# A nanobody against a Pirellulaceae carboxypeptidase regulatory-like domain

The starting design is a nanobody (VHH) that rests its three CDR loops and part of its framework against a short helix and the nearby strands of its target. That target is a carboxypeptidase regulatory-like domain-containing protein from Pirellulaceae, possibly represented here by just one domain.

Target sequence: MEFFRLAPYQAMFLLLCVGAISGCSQGPVTFPITGSVTLDGKPLQDGTIMFSSTENGNEMAEGKIIEGTYTLECTAGAKTVQVGGYTAEKKIVPWQYLSQDSSLSANVSQEAEINFELTSKQKRRR

Starting binder sequence: QVQLVESGGGLVQAGGSLRLSCAASGFLSSIAVTAWYRQAPGKEREWVAAINGEGDSTRYADSVKGRFTISRDNAKNTVYLQMNSLKPEDTAVYYCNVVDVYRGGFFENYWGQGTQVTVSA

Numbering is sequential along each chain and follows no antibody scheme. Every structure and binding verdict here is computed, not measured.

On the target helix, W95 meets binder V33, A50, N52, S57 and R59, while L98 meets binder V33, V99, V101 and F107. Binder F107 also lies across the target strands at T48, M50, E62 and Q82. In the loop after the helix, target Q100 hydrogen bonds with binder Y37 and N109, and target D101 forms a salt bridge with binder R59.

Each mutant is built on and compared with the reference, the best design so far, which at first is the starting design.

## The target helix and the CDR3 loop

The first mutant carries V33M and R103D, and its predicted binding worsens. Binder M33 keeps the valine's packing against target W95 and L98 and reaches S99, while binder D103 gives up the arginine's hydrogen bond to target Y86. The pose shifts, breaking hydrogen bonds from binder S57 to target W95 and from binder F107 to target E62. The longer methionine may push against the helix, though the two swaps cannot be separated.

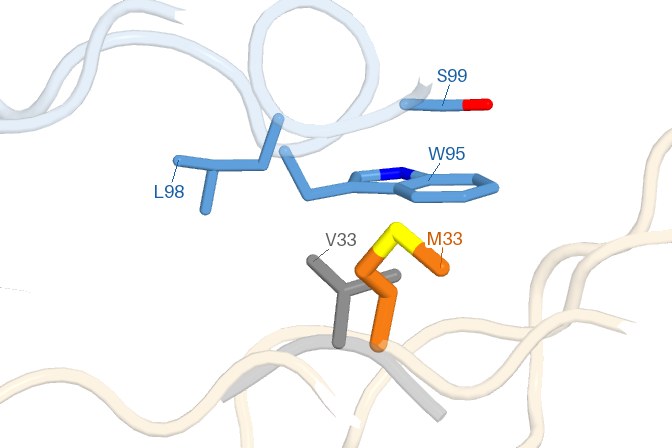
Binder V33M beside target W95, L98 and S99, with the old side chain gray, the new one orange and target residues blue. In every panel, a dashed line is a polar contact in that particular model; the text follows the consensus of the predictions, so the two can differ.

Bearing R103E and N109Q, the binder is predicted to hold the target about as strongly as before. Binder Q109 preserves the amide hydrogen bond to target Q100. Binder E103 loses the bond to target Y86 and only grazes D46, which suggests that this bond is dispensable. Neither swap is kept.

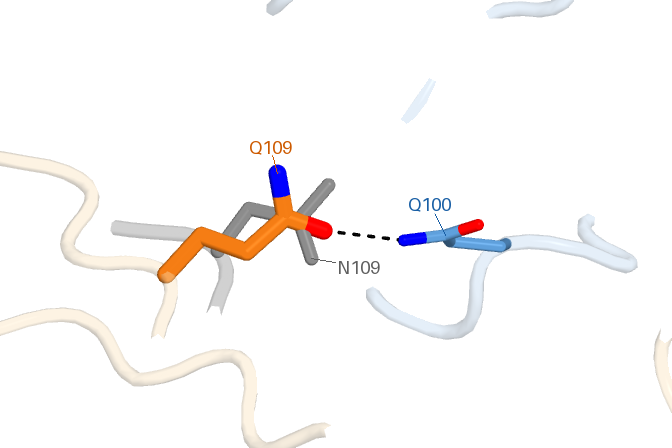
Binder N109Q beside target Q100.

With F106H and F107L, the modelled affinity stays about where it was. Binder position 106 loses only a faint touch on target E62. Binder L107 still covers target T48 and M50, but lacks the ring's contacts with E62, Q82 and L98, including the backbone hydrogen bond to E62. Hydrophobic cover of target T48 and M50 may be the main service of this position. The starting design remains the reference.

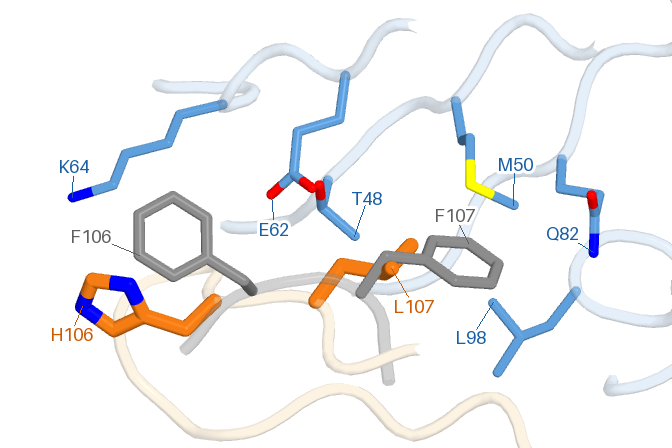
Binder F107L and F106H with target T48, M50, E62, K64, Q82 and L98.

For the mutant combining Y102G, F106H and N109Q, the computed verdict is an improved binder. The contacts do not explain why. Binder position 102 has no lasting contact before or after, position 106 still skims target E62, and binder Q109 now merely brushes target M60 and Q100. Glycine might let CDR3 bend more comfortably, but no swap is tested alone. All three pass into the new reference.

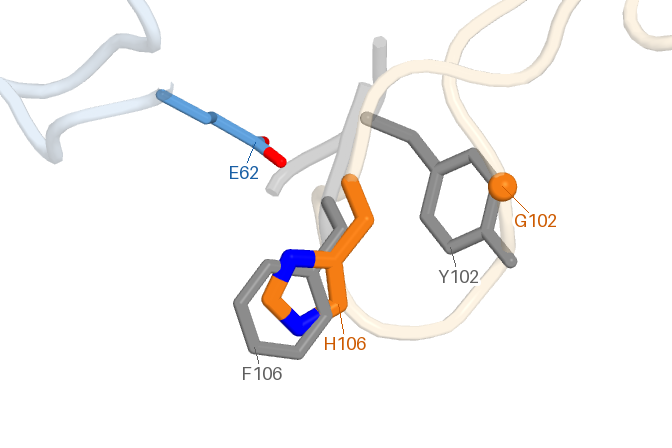
Binder F106H and Y102G, shown with target E62.

## The strand surface and the loop at target Q100

Predicted binding with R59Q, N97K and F107I is far worse, and the mutant has no dependable pose. In the reference, binder R59 pairs with target D101, binder N97 hydrogen bonds with target Q100, and binder F107 spreads over the strands. Glutamine cannot supply the salt bridge, lysine lacks asparagine's compact amide, and isoleucine branches closer to the backbone than the leucine tolerated earlier. Any of these could contribute, and all are dropped.

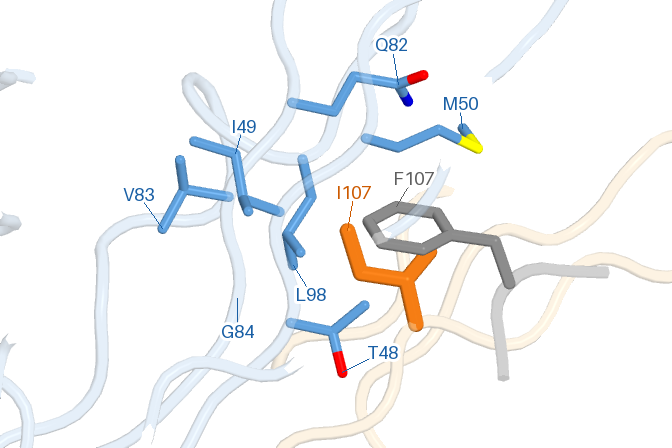
Binder F107I among target T48, I49, M50, Q82, V83, G84 and L98.

Carrying A35V and G104A, the binder is expected to bind much less strongly. Both original residues lie just within reach of the target, binder A35 at target Q100 and binder G104 at target K64. The mutant cannot be placed reliably, so the cause is a matter of inference: valine may crowd target Q100, or alanine may resist a backbone turn that glycine permits. The reference stands.

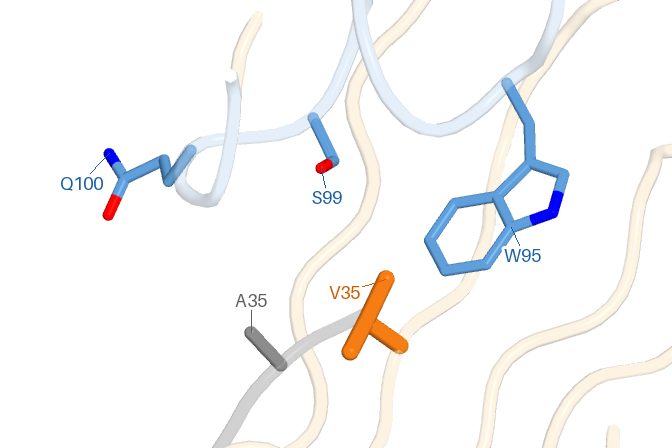
Binder A35V near target W95, S99 and Q100.

With S57H, R59F and F107N, the computed affinity falls steeply and no clear binding mode emerges. The swaps remove the binder serine that hydrogen bonds with target W95, the charge that pairs with target D101, and the ring that covers target T48 and M50. Asparagine is probably too small and polar to replace that ring, but with helix, loop and strand contacts all altered, the loss cannot be assigned to one swap.

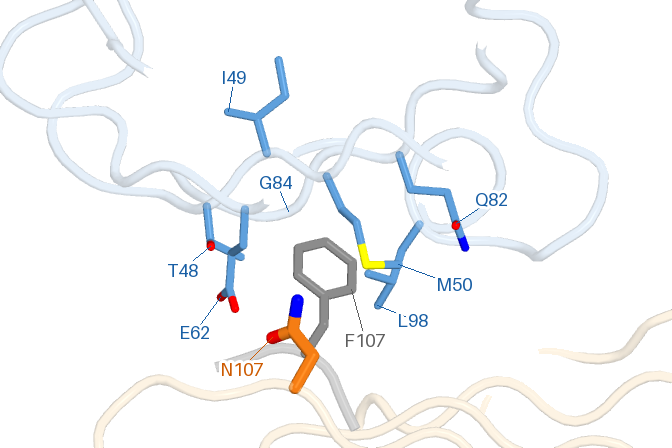
Binder F107N laid onto the reference pose, with target T48, M50, E62, Q82 and L98 among the residues drawn.

The mutant with V99Y and F107Y is predicted to be a severely impaired binder, and its position on the target is uncertain. In the reference, binder V99 fits against target L98 and Q100, where a tyrosine would need considerably more room. At binder position 107, tyrosine adds only a hydroxyl, though burying one without a partner can be costly. Neither swap is retained.

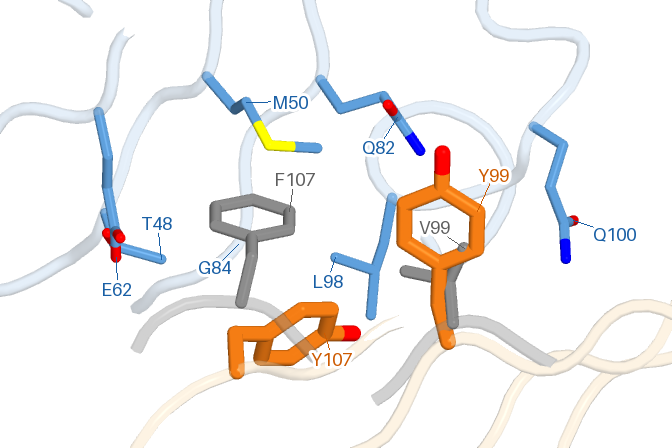
Binder F107Y and V99Y laid onto the reference pose, near target T48, M50, E62, Q82, L98 and Q100.

For V33S, V98L and F107E, modelled binding worsens sharply, leaving no trustworthy pose. Binder V33 ordinarily nestles against target W95, L98 and S99, whereas binder V98 hardly reaches target Q100. Serine would thin the nonpolar packing at the helix, and glutamate would bring a negative charge beside target M50 and the acidic E62. Both are plausible causes, and the reference is unchanged.

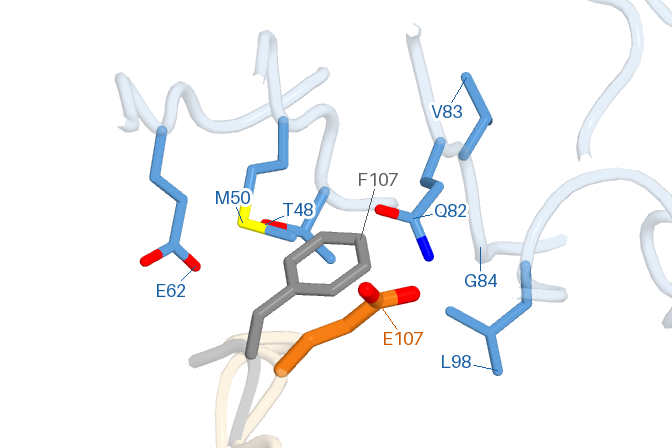
Binder F107E laid onto the reference pose, near target T48, M50, E62, Q82 and L98.

## Around target W95 and L98

Bearing I51R and N52S, the binder is predicted to bind far more weakly, with no settled placement. In the reference, binder N52 lies against target W95, while binder I51 makes only glancing contact with it. Serine may cover less of the indole ring. The isoleucine at this point in a nanobody usually faces the core, so arginine could also disturb the support for CDR2.

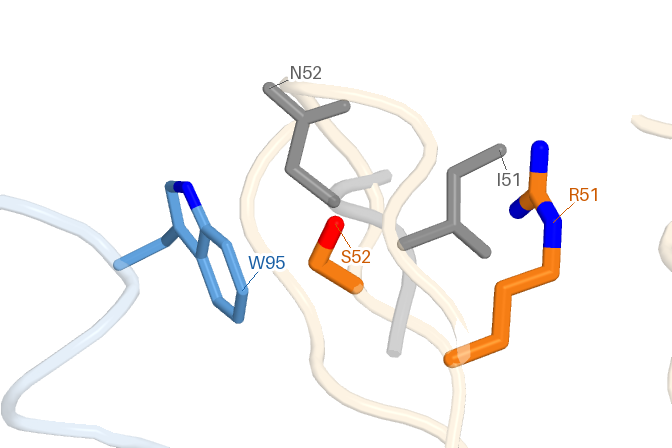
Binder N52S and I51R beside target W95.

With I31M and F107K, the expected affinity drops a long way. Binder I31 only brushes target L98 in the reference, whereas binder F107 packs broadly over the strands. Trading that flat hydrophobic ring for a flexible, charged chain seems the likelier cause, although the mutant yields no reliable pose in which to check.

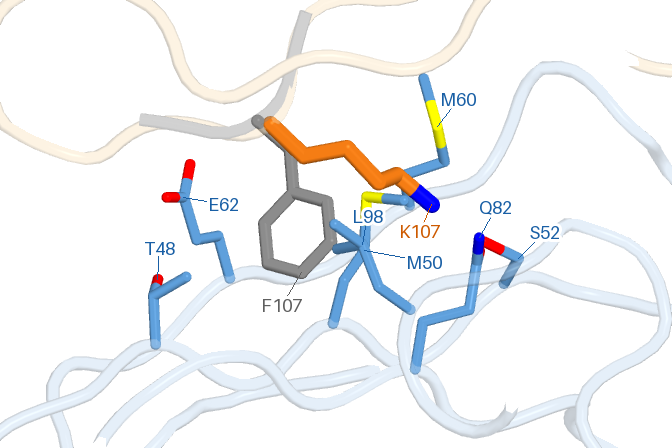
Binder F107K laid onto the reference pose, near target T48, M50, M60, E62, Q82 and L98.

The V33I and H106Y mutant is computed to be a much poorer binder, again without a credible pose. Isoleucine adds just one carbon where binder V33 meets target W95, L98 and S99, and binder H106 scarcely touches target E62. Together with the methionine and serine mutants, this hints at a closely fitted space for binder V33. None of those swaps is made alone, however, and the tyrosine may share responsibility here.

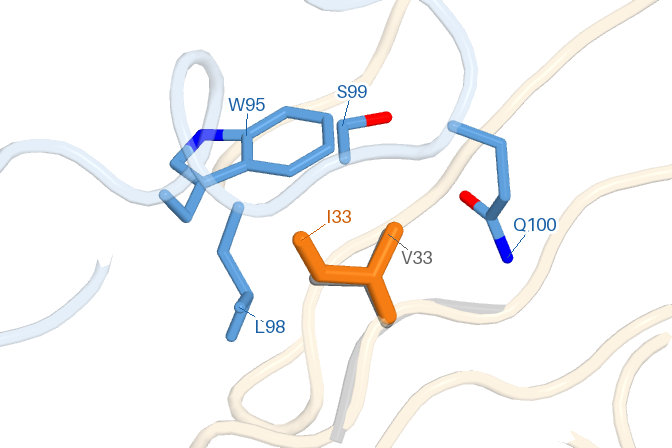
Binder V33I laid onto the reference pose, with target W95, L98, S99 and Q100.

Predicted binding with V33S and N52I is also far worse, and the complex has no well-defined arrangement. Both binder positions flank target W95. One swap withdraws nonpolar surface and the other replaces a planar amide with a branched chain, so together they may spoil the fit around the indole. The design with Y102G, F106H and N109Q is still the reference.

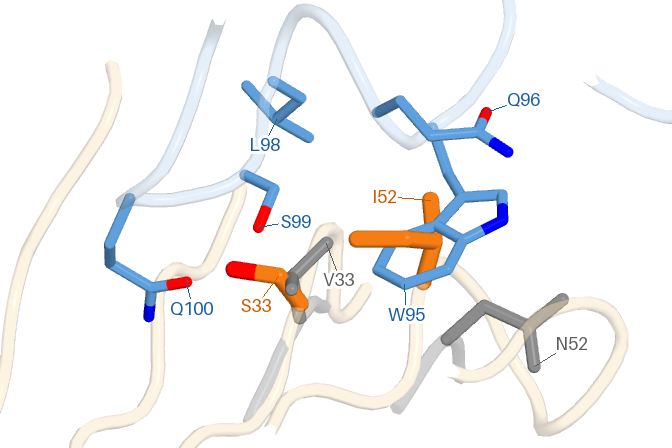
Binder V33S and N52I laid onto the reference pose, with target W95, Q96, L98, S99 and Q100.

## CDR1 and the edges of the site

Carrying I31M and T34Y, the binder is predicted to bind the target far more strongly. Where binder I31 only grazed target L98, M31 packs against target G85 and I92, a nonpolar spot that plausibly suits a long, flexible chain. Binder Y34, like the threonine before it, makes little contact with target Q100. Elsewhere, binder V101 trades target L98 for G84, and binder F107 gains a backbone hydrogen bond to target T48.

The new packing points to methionine, but tyrosine could help indirectly by reshaping CDR1, so the credit belongs to the pair. The result also strengthens the suspicion that F107K harmed the earlier I31M mutant. Both I31M and T34Y join the reference.

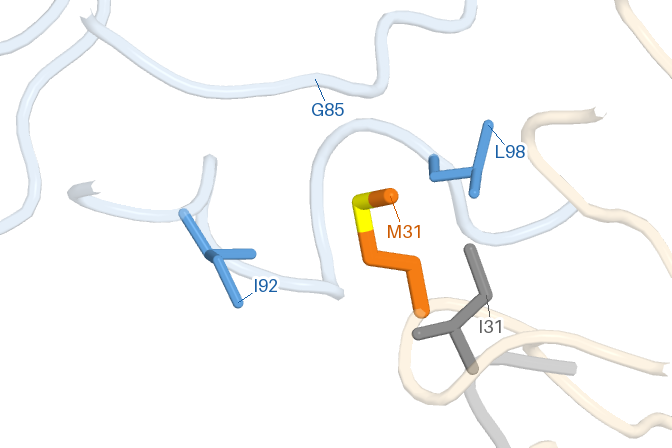
Binder I31M with target G85, I92 and L98.

With M31W and A50S, the modelled affinity falls. Binder W31 keeps contact with target I92 but loses G85, perhaps because a rigid indole cannot follow the surface as methionine does. Binder V101 regains target L98, and the backbone bond between binder F107 and target T48 disappears. Binder S50 stays against target W95 and adds hydrogen bonds to S99 and Q100, but new hydrogen bonds need not repay the cost of displacing water. Neither swap is kept.

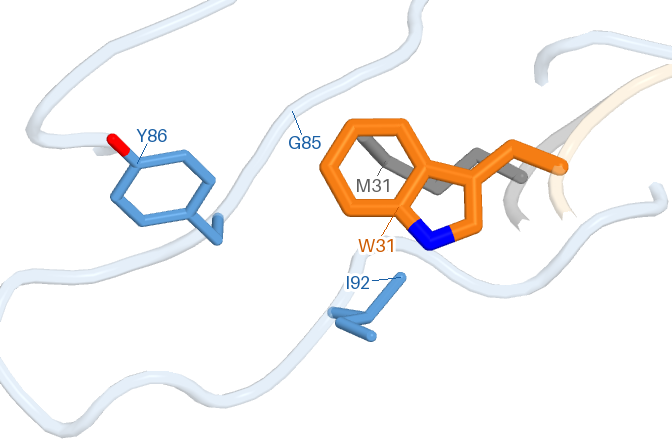
Binder M31W beside target G85, Y86 and I92.

For the mutant with Y34V, I51F and G104K, the prediction is a greatly impaired binder that cannot be positioned with confidence. In the reference, binder G104 makes a backbone hydrogen bond to target K64. Lysine could restrict that backbone and bring like charges together. Binder Y34 and I51 have only marginal target contacts, so their swaps may act through the nanobody's own shape. The reference is retained.

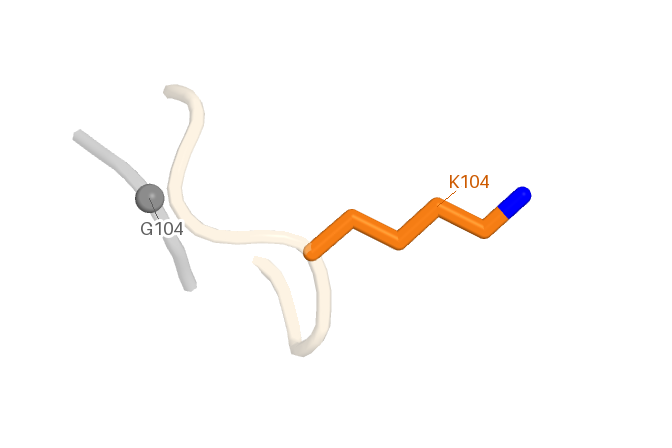
Binder G104K laid onto the reference pose, with no target residue near enough to be drawn.

## The interface as a whole

The best design overall carries I31M, T34Y, Y102G, F106H and N109Q. It is predicted to bind far better than the starting design, and its interface is modelled with confidence.

Final binder sequence: QVQLVESGGGLVQAGGSLRLSCAASGFLSSMAVYAWYRQAPGKEREWVAAINGEGDSTRYADSVKGRFTISRDNAKNTVYLQMNSLKPEDTAVYYCNVVDVGRGGHFEQYWGQGTQVTVSA

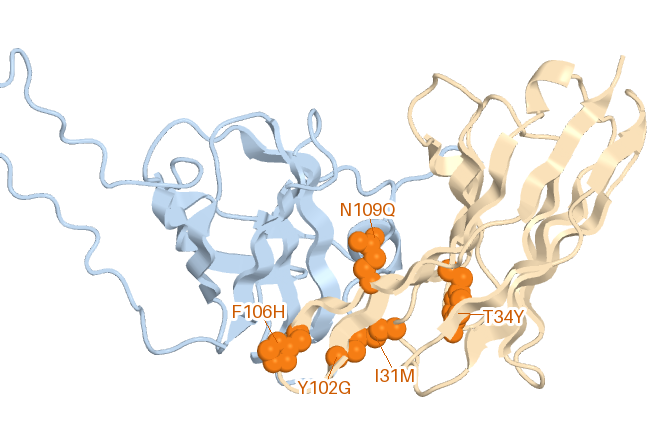
The whole final complex, with the target pale blue, the binder pale orange and side chains that differ from the start as orange spheres.

The predictions favor a binder that fits closely around target W95 and L98, using compact side chains at V33, A50, N52, S57 and V99. The adjoining target loop takes polar partners: the amide of binder N97 for target Q100, and the positive charge of binder R59 for target D101, backed by framework Y37 and W47.

Over target T48 and M50, the models favor a hydrophobic residue at binder position 107, with phenylalanine in the best design and leucine tolerated in an early mutant. Binder G104 and G105 add backbone hydrogen bonds along the strands. Toward target G85 and I92, the preferred choice is a flexible methionine at binder position 31, accompanied by Y34.

The same predictions argue against polar or charged residues at binder position 107, resizing V33, removing the charge of R59, replacing I51, and adding bulk at positions 35, 99 or 104 or a tryptophan at 31. Each of these cautions is an inference from swaps made in combination.